# Changing a minibinder against an isochorismatase family protein

The target is an isochorismatase family protein from an Actinomycetes bacterium.

Target sequence: MSNALLVVDVQNWGFAGDWPVPDHEALLERIRERVESARANGELVVWVQNDGDADEMDAPGEFFWELTLAPADGERVWRKTTKDVFESNPDMAAWLRDQGVTSLDIIGLQSEMCVRSSTLGARDAGFIARPVAGLHGTYPEGTHDESGPTGVTAAELSARVDAELA

Starting binder sequence: SAVEEFLDYLAEKTGRPDFPDRLPDEAKRALAEAFSDPSVRAFVLKFAEFGYPFSQIYHAFRSSGRQSEPLREFYRSYLRVQAE

Backbone model:
């Protein structure tokens, strides 16, 4: 029985450019440290890379789509077009079981979107799975909307996801 | 012009005073075409007045259900210059 680290959508759109997530430098460093720790302990690291539409920041082939941290040799990258990586990848659960994986630590972006949805997808596929507090982030609620921010901070959204999926 | 004002805003917001000079001519034409639609121009400039980065403005524009091919073309050029 083994744990894998699922690194969701750690891509330049959230960590570079004119609109990174709040506290992106500290978050990225914590994620980097957790990835390095996983490698040192023989824990499988699995990457997820979101493919956005052609008019989105994370459109494939663009700088902002690229992974911010480099996968090591032998670490697989799963691409997705849905929030839940398992929805885009019907063979992913079987592949993880073939690796001996029974539980997942889930980190990356965005706490209430792809991180949450992929955690639920992993549980639906039969894994023990949870997001790791302090290792996932997002934007303040409503920052994408015409009506504007709701007053709920990025940290509050991330904490809500941790509480929901505890 | 509104185009020149917005390009000055982007240079200021990104901290890159040479930003307008780095854009290809077709990108500047795309912005001018986008701003010929008053609803597109009003949306973009309203959120620029609030101090939002263009990536946030563009995402809000799309999330609202609005579409503008020339604004999309400009945004993609903007991102490529940003990546340099």
């Amino acid at each position: 029985m083994s744990n894998a680290l699922l690194v969701v959508d750690v891509q330049n759109w959230g960590f570079a450019g004119d609109w990174p997530v709040p506290d992106h430098e500290a978050l990225l460093e914590r994620i980097r440290e957790r990835v390095e720790s996983a490698r040192a302990n023989g824990e499988l690291v699995v990457w997820v890379q979101n493919d956005g539409d052609a008019d989105e920041m994370d459109a494939p082939g663009e700088f902002f789509w690229e992974l911010t941290l480099a996968p090591a040799d032998g670490e697989r990258v799963w691409r997705k077009t849905t929030k839940d990586v398992f929805e885009s990848n019907p063979d992913m659960a079987a592949w993880l079981r073939d690796q001996g994986v029974t539980s997942l630590d889930i980190i990356g972006l965005q706490s209430e979107m792809c991180v949450r949805s992929s955690t639920l997808g992993a549980r639906d596929a039969g894994f023990i799975a949870r997001p790791v507090a302090g290792l996932h982030g997002t934007y303040p609620e409503g920052t994408h909307d015409e009506s504007g921010p709701t007053g709920v901070t990025a940290a509050e959204l991330s904490a809500r996801v941790d509480a929901e999926l505890a | 012009s509104a185009v020149e004002e917005f390009l000055d805003y982007l240079a200021e917001k990104t901290g890159r005073p040479d930003f307008p000079d780095r854009l290809p001519d077709e990108a500047k034409r795309a912005l001018a075409e986008a701003f010929s639609d008053p609803s597109v121009r009003a949306f973009v400039l309203k959120f620029a007045e609030f101090g939002y980065p263009f990536s946030q403005i563009y995402h809000a524009f799309r999330s609202s259900g609005r579409q503008s091919e020339p604004l999309r073309e400009f945004y993609r050029s903007y991102l490529r210059v940003q990546a340099e």

All structures and outcomes here are computed predictions, unverified by measurement.

## Design 1: F54N and Q56T

Does the F54N, Q56T design bind more tightly or more loosely than its parent, the starting binder?

Result: Far more loosely, the prediction says. Asn54 loses Phe54's backbone hydrogen bond to target Asp18, and binder Ser55 loses its bonds there too. Thr56 touches target Thr143 but gives up Gln56's hydrogen bond to that backbone and its contact with target Trp19. Both changes are dropped.

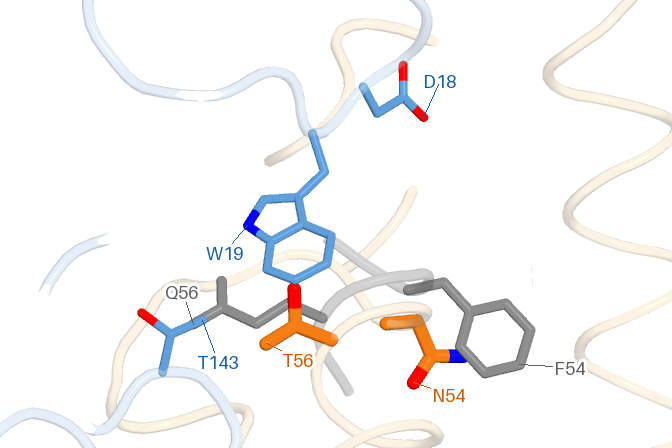
Q56T and F54N, with old side chains gray, new ones orange, and target Asp18, Trp19 and Thr143 blue. In every panel, a dashed line is a polar contact in that particular model; some don't hold up in repeat predictions, and the text doesn't count them.

## Design 2: R62F and Y75E

Does binding drop with R62F and Y75E?

Result: Yes, predicted binding drops, so the parent stays. Phe62 lies against target Asp55 and Glu56 but cannot replace Arg62's salt bridge to Asp55. Binder position 75 only grazes the target either way. Removing a positive charge and adding a negative one probably suits this acidic patch poorly.

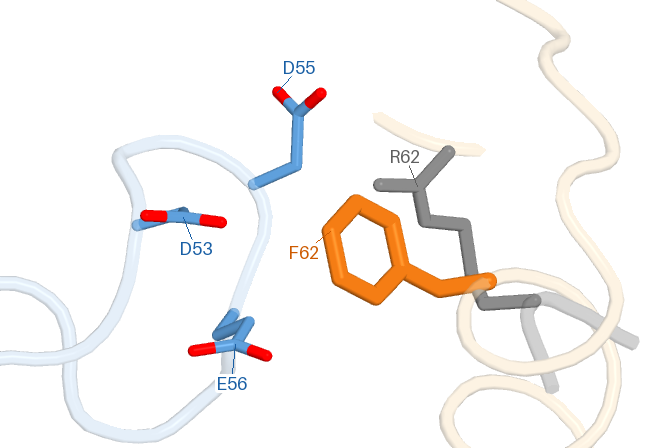
R62F beside target Asp53, Asp55 and Glu56.

## Design 3: P53Y and R76K

Would P53Y and R76K make the binder better?

Result: Probably not; it is modelled as far worse. Tyr53 keeps proline's contacts with target Asp18 and Trp19, and binder position 76 remains peripheral. However, binder Gln56 loses its hydrogen bond to target Thr143. Proline's rigidity may help position the helix that follows it.

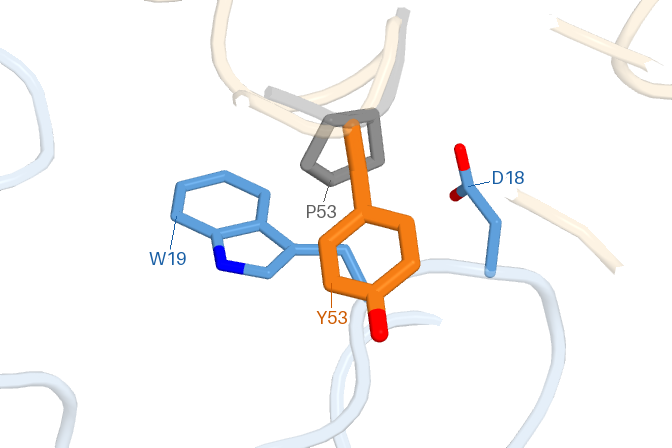
P53Y beside target Asp18 and Trp19.

## Design 4: P53T and H59R

Is binding enhanced by P53T and H59R?

Result: No, predicted binding is greatly diminished. Arg59 keeps histidine's contacts and adds a salt bridge to target Glu56. But Thr53 loses target Trp19, and binder Gln56 again loses its bond to target Thr143. This fits a structural role for proline, though either change could be responsible.

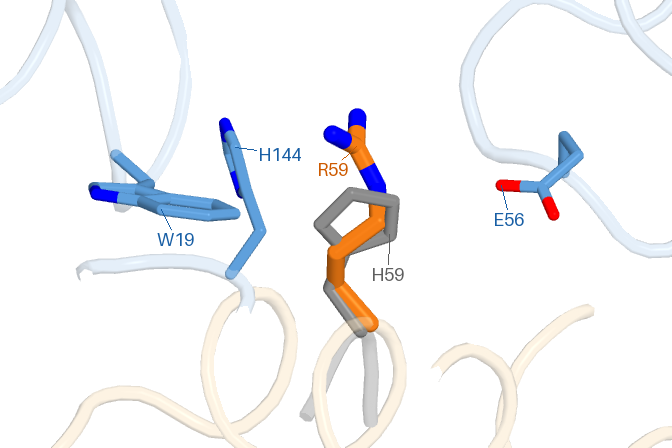
H59R among target Trp19, Glu56 and His144.

## Design 5: Q56R and A60W

Do Q56R and A60W make the binder stick better?

Result: No, computed binding is much worse. Trp60 hydrogen-bonds to the target backbone at Thr143 and Asp145, which alanine did not, but Arg56 loses its own bond to Thr143. Binder Phe43 and Phe47 also leave target Glu146, suggesting that the added bulk shifts the interface.

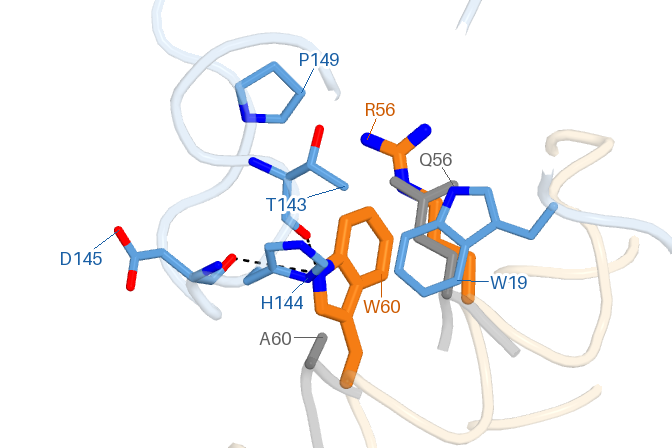
Q56R and A60W near target Trp19, Thr143, His144 and Asp145.

## Design 6: R80K

R80K: keep or toss?

Result: Either, since predicted binding is about the same; the parent keeps Arg80. Lysine only brushes target Glu62, where arginine formed a salt bridge, so that bridge appears dispensable.

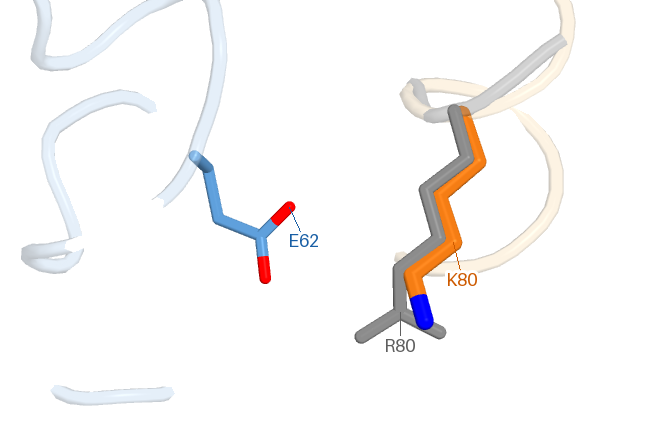
R80K beside target Glu62.

## Design 7: R80E

Does the R80E design bind more tightly or more loosely than the parent?

Result: More loosely, by prediction. Glu80 makes no lasting contact with the target. Lysine lost the same salt bridge without penalty, so repulsion from target Glu62 is the likelier cause.

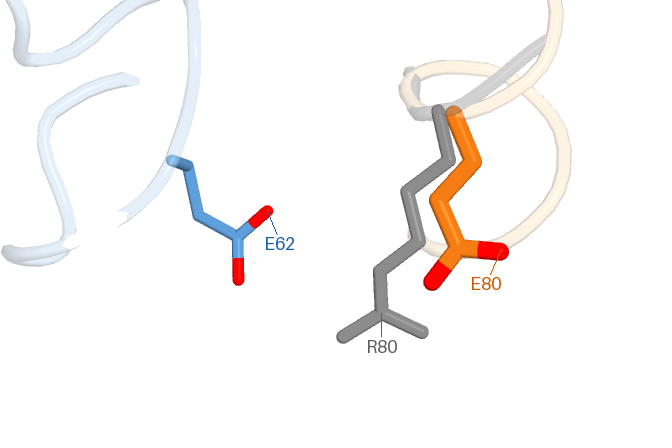
R80E beside target Glu62.

## Design 8: Q56R and R62K

With Q56R and R62K, does binding fall?

Result: Yes, it is expected to fall. Lys62 keeps the salt bridge to target Asp55 and adds one to Glu56. Arg56 rests against target Trp19 and Thr143 without glutamine's hydrogen bond. The extra charge pairing seems not to compensate for replacing Gln56.

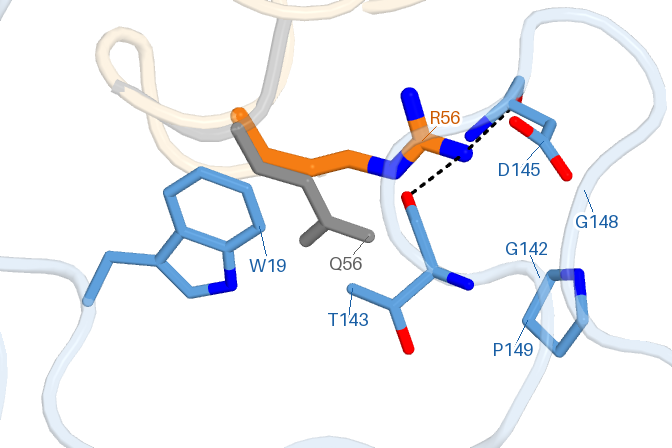
Q56R near target Trp19, Thr143, Asp145 and Pro149.

## Design 9: F47L and Q67R

Would F47L and Q67R improve the binder?

Result: Probably, yes; predicted binding improves, and this design becomes the parent. Leu47 touches target Glu146 as phenylalanine did, and binder position 67 has no stable contact before or after. Elsewhere, binder Ala60 and Arg76 settle against target Asp145 and Glu62 respectively, and binder Arg72 gains a salt bridge to target Asp55. A subtle repositioning or the added positive charge may help, but neither change is tested alone.

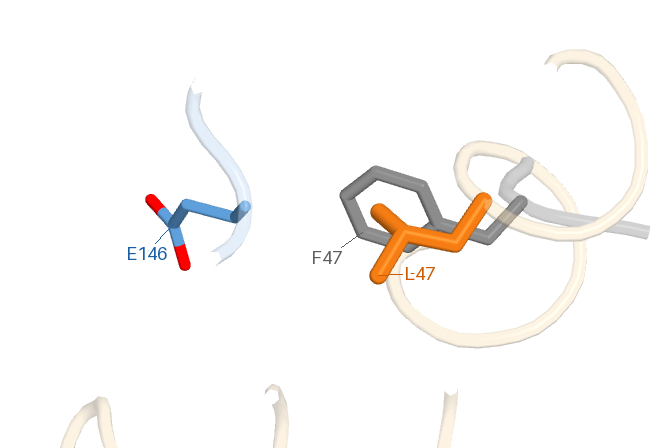
F47L beside target Glu146.

## Design 10: S55N and H59R

Do S55N and H59R enhance binding?

Result: No, modelled binding is diminished. Asn55 retains serine's hydrogen bonds to target Asp18, and Arg59 retains histidine's contacts with target Trp19 and His144. The contacts do not explain the decline.

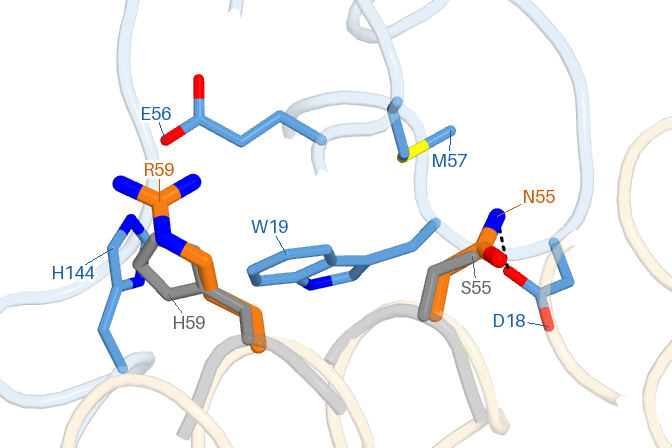
S55N and H59R among target Asp18, Trp19, Glu56, Met57 and His144.

## Design 11: A60I

Does A60I help the binder stick to the target?

Result: Yes, it improves predicted binding and joins the parent. Alanine lay against only target Asp145, whereas isoleucine spans His144, Asp145 and Glu146. Binder Ser64 also reaches Glu146, although binder Leu47 leaves it and binder Arg76 parts from target Glu62. The branched side chain probably fills spare room against this target loop.

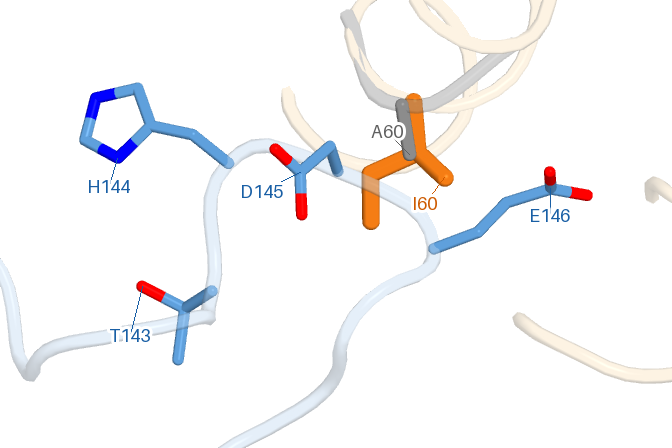
A60I beside target Thr143, His144, Asp145 and Glu146.

## Design 12: Y52F and L79K

Y52F with L79K: keep or toss?

Result: Toss; computed binding worsens sharply. Phe52 gains firmer contact with target Pro149. Lys79 still touches target Phe64 and forms a salt bridge to Glu62, but loses leucine's contact with target Met57, while binder Arg80 loses its own bridge. A charged side chain probably suits this hydrophobic patch poorly, though Y52F may contribute.

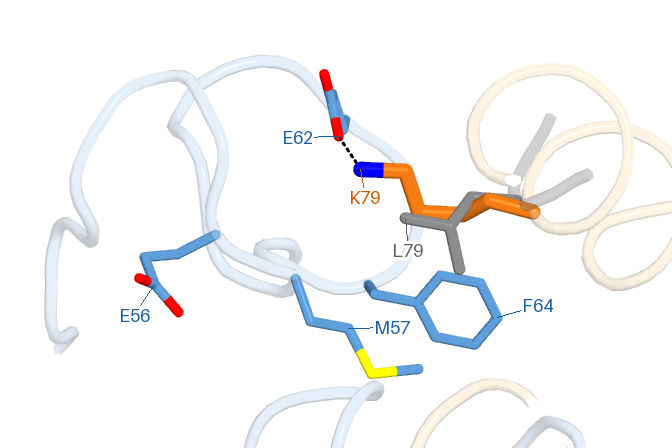
L79K among target Glu56, Met57, Glu62 and Phe64.

## Design 13: Q56Y and I60Y

Is binding tighter or looser than the parent's with Q56Y and I60Y?

Result: Much looser, as modelled. Tyr56 lacks the hydrogen bond to target Thr143. Tyr60 trades isoleucine's broad packing for a hydrogen bond to the backbone of target Glu146, and binder Arg66 loses its salt bridge to that residue. Two aromatic rings may crowd this loop.

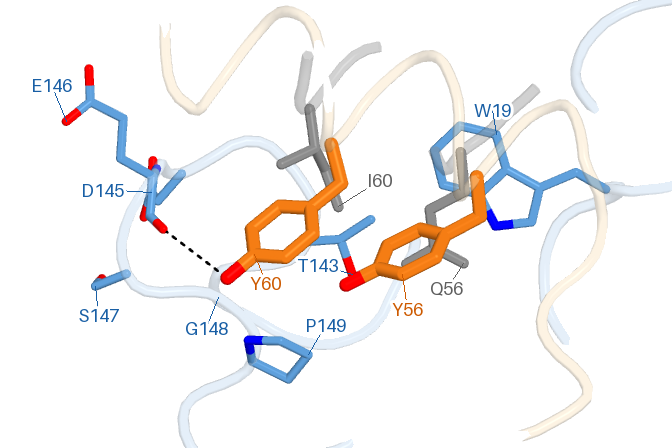
I60Y and Q56Y near target Trp19, Thr143, Asp145 and Glu146.

## Design 14: Q56H

Does binding drop with Q56H?

Result: Yes, it is predicted to drop. His56 preserves both the contact with target Trp19 and the hydrogen bond to target Thr143, so these alone seem insufficient. Binder Ser63 and Ser64 lose their respective contacts with target His144 and Glu146, suggesting that glutamine's shape seats the helix better.

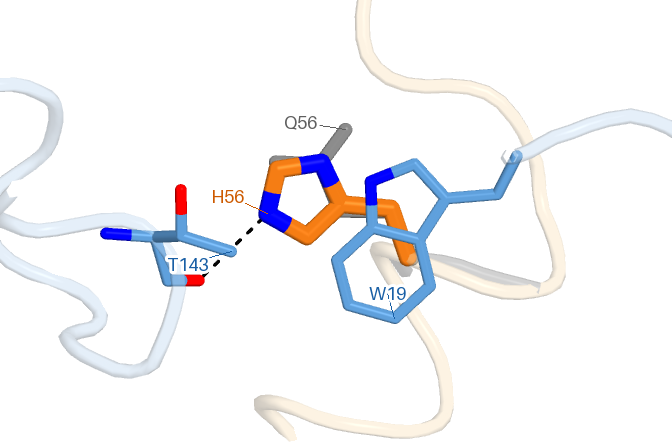
Q56H beside target Trp19 and Thr143.

## Design 15: L47Y and Q82L

Would L47Y and Q82L make a better binder?

Result: Probably, yes; computed binding improves, and both changes join the parent. Tyr47 just grazes target Glu146, where leucine had no lasting contact. Leu82 keeps glutamine's contacts with target Gly17 and Phe64, and exchanges a hydrogen bond to the backbone of target Asp18 for packing against it. A nonpolar side chain may suit this spot, though the credit cannot be divided between the changes.

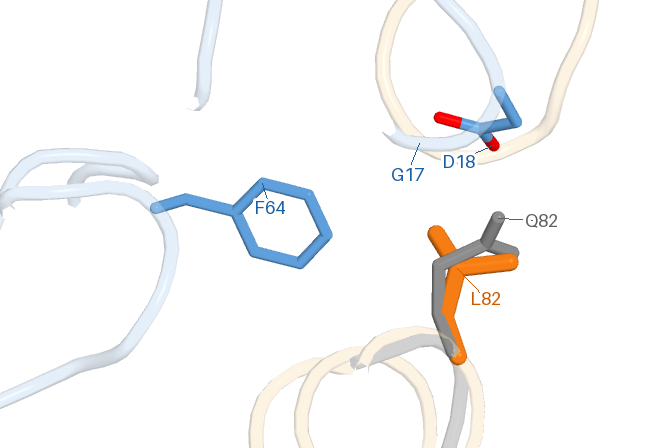
Q82L beside target Gly17, Asp18 and Phe64.

## Design 16: Q56E and I60M

Is binding enhanced by Q56E and I60M?

Result: No, predicted binding is diminished, and the parent stands. Glu56 still touches target Trp19 but loses the bond to Thr143, plausibly because glutamate lacks glutamine's hydrogen-bond donor. Met60 holds none of isoleucine's contacts, and binder Phe43 leaves target Glu146.

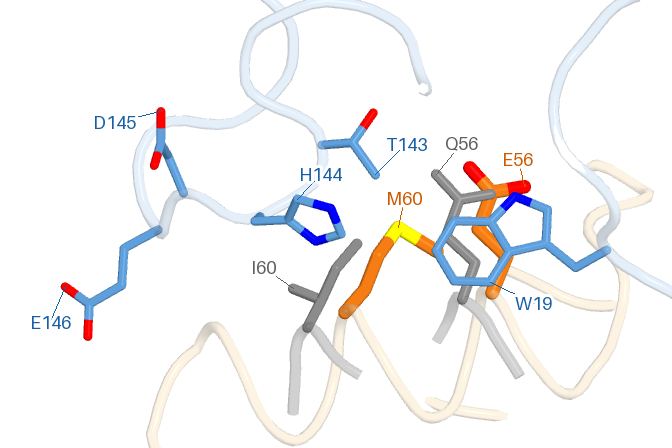
I60M and Q56E near target Trp19 and Thr143 through Glu146.

## What this target wants from a binder

The best design carries F47Y (by way of leucine), A60I, Q67R and Q82L, and is predicted to bind far better than the starting binder.

Final sequence: SAVEEFLDYLAEKTGRPDFPDRLPDEAKRALAEAFSDPSVRAFVLKYAEFGYPFSQIYHIFRSSGRRSEPLREFYRSYLRVLAE

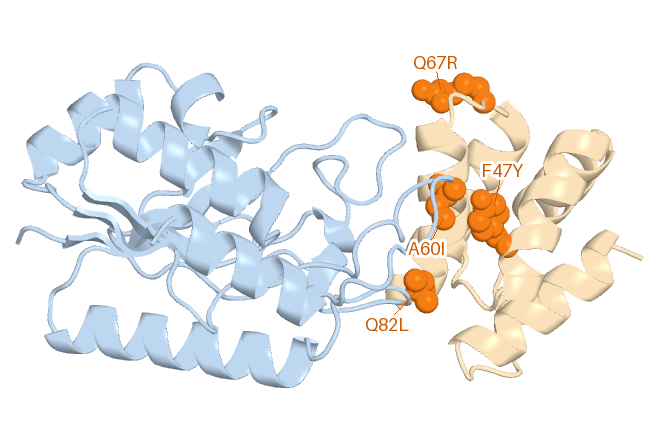
The final complex, with the target pale blue, the binder pale orange, and side chains that differ from the start as orange spheres.

The predictions favor preserving the binder residues around target Asp18 and Trp19: Pro53 and His59 for packing, and Ser55, Tyr78 and the Phe54 backbone for hydrogen bonds to Asp18. They favor glutamine at binder position 56, linking target Trp19 and Thr143. Every design replacing it fares worse, though only histidine is tested alone.

Nonpolar side chains of moderate size are favored at binder Ile60, against target His144 through Glu146, and apparently at binder Leu79 and Leu82, around target Phe64. The target's acidic residues pair with binder arginines at 62, 66, 72, 76 and 80, and lysine serves about as well at 80.

The predictions argue against a negative charge at binder position 80. Less certainly, because the evidence comes from paired changes, they disfavor replacing Pro53, or placing arginine at 59, a large aromatic ring at 60, phenylalanine at 62 or lysine at 79. They also caution against gaining a salt bridge or hydrogen bond at the expense of the existing fit.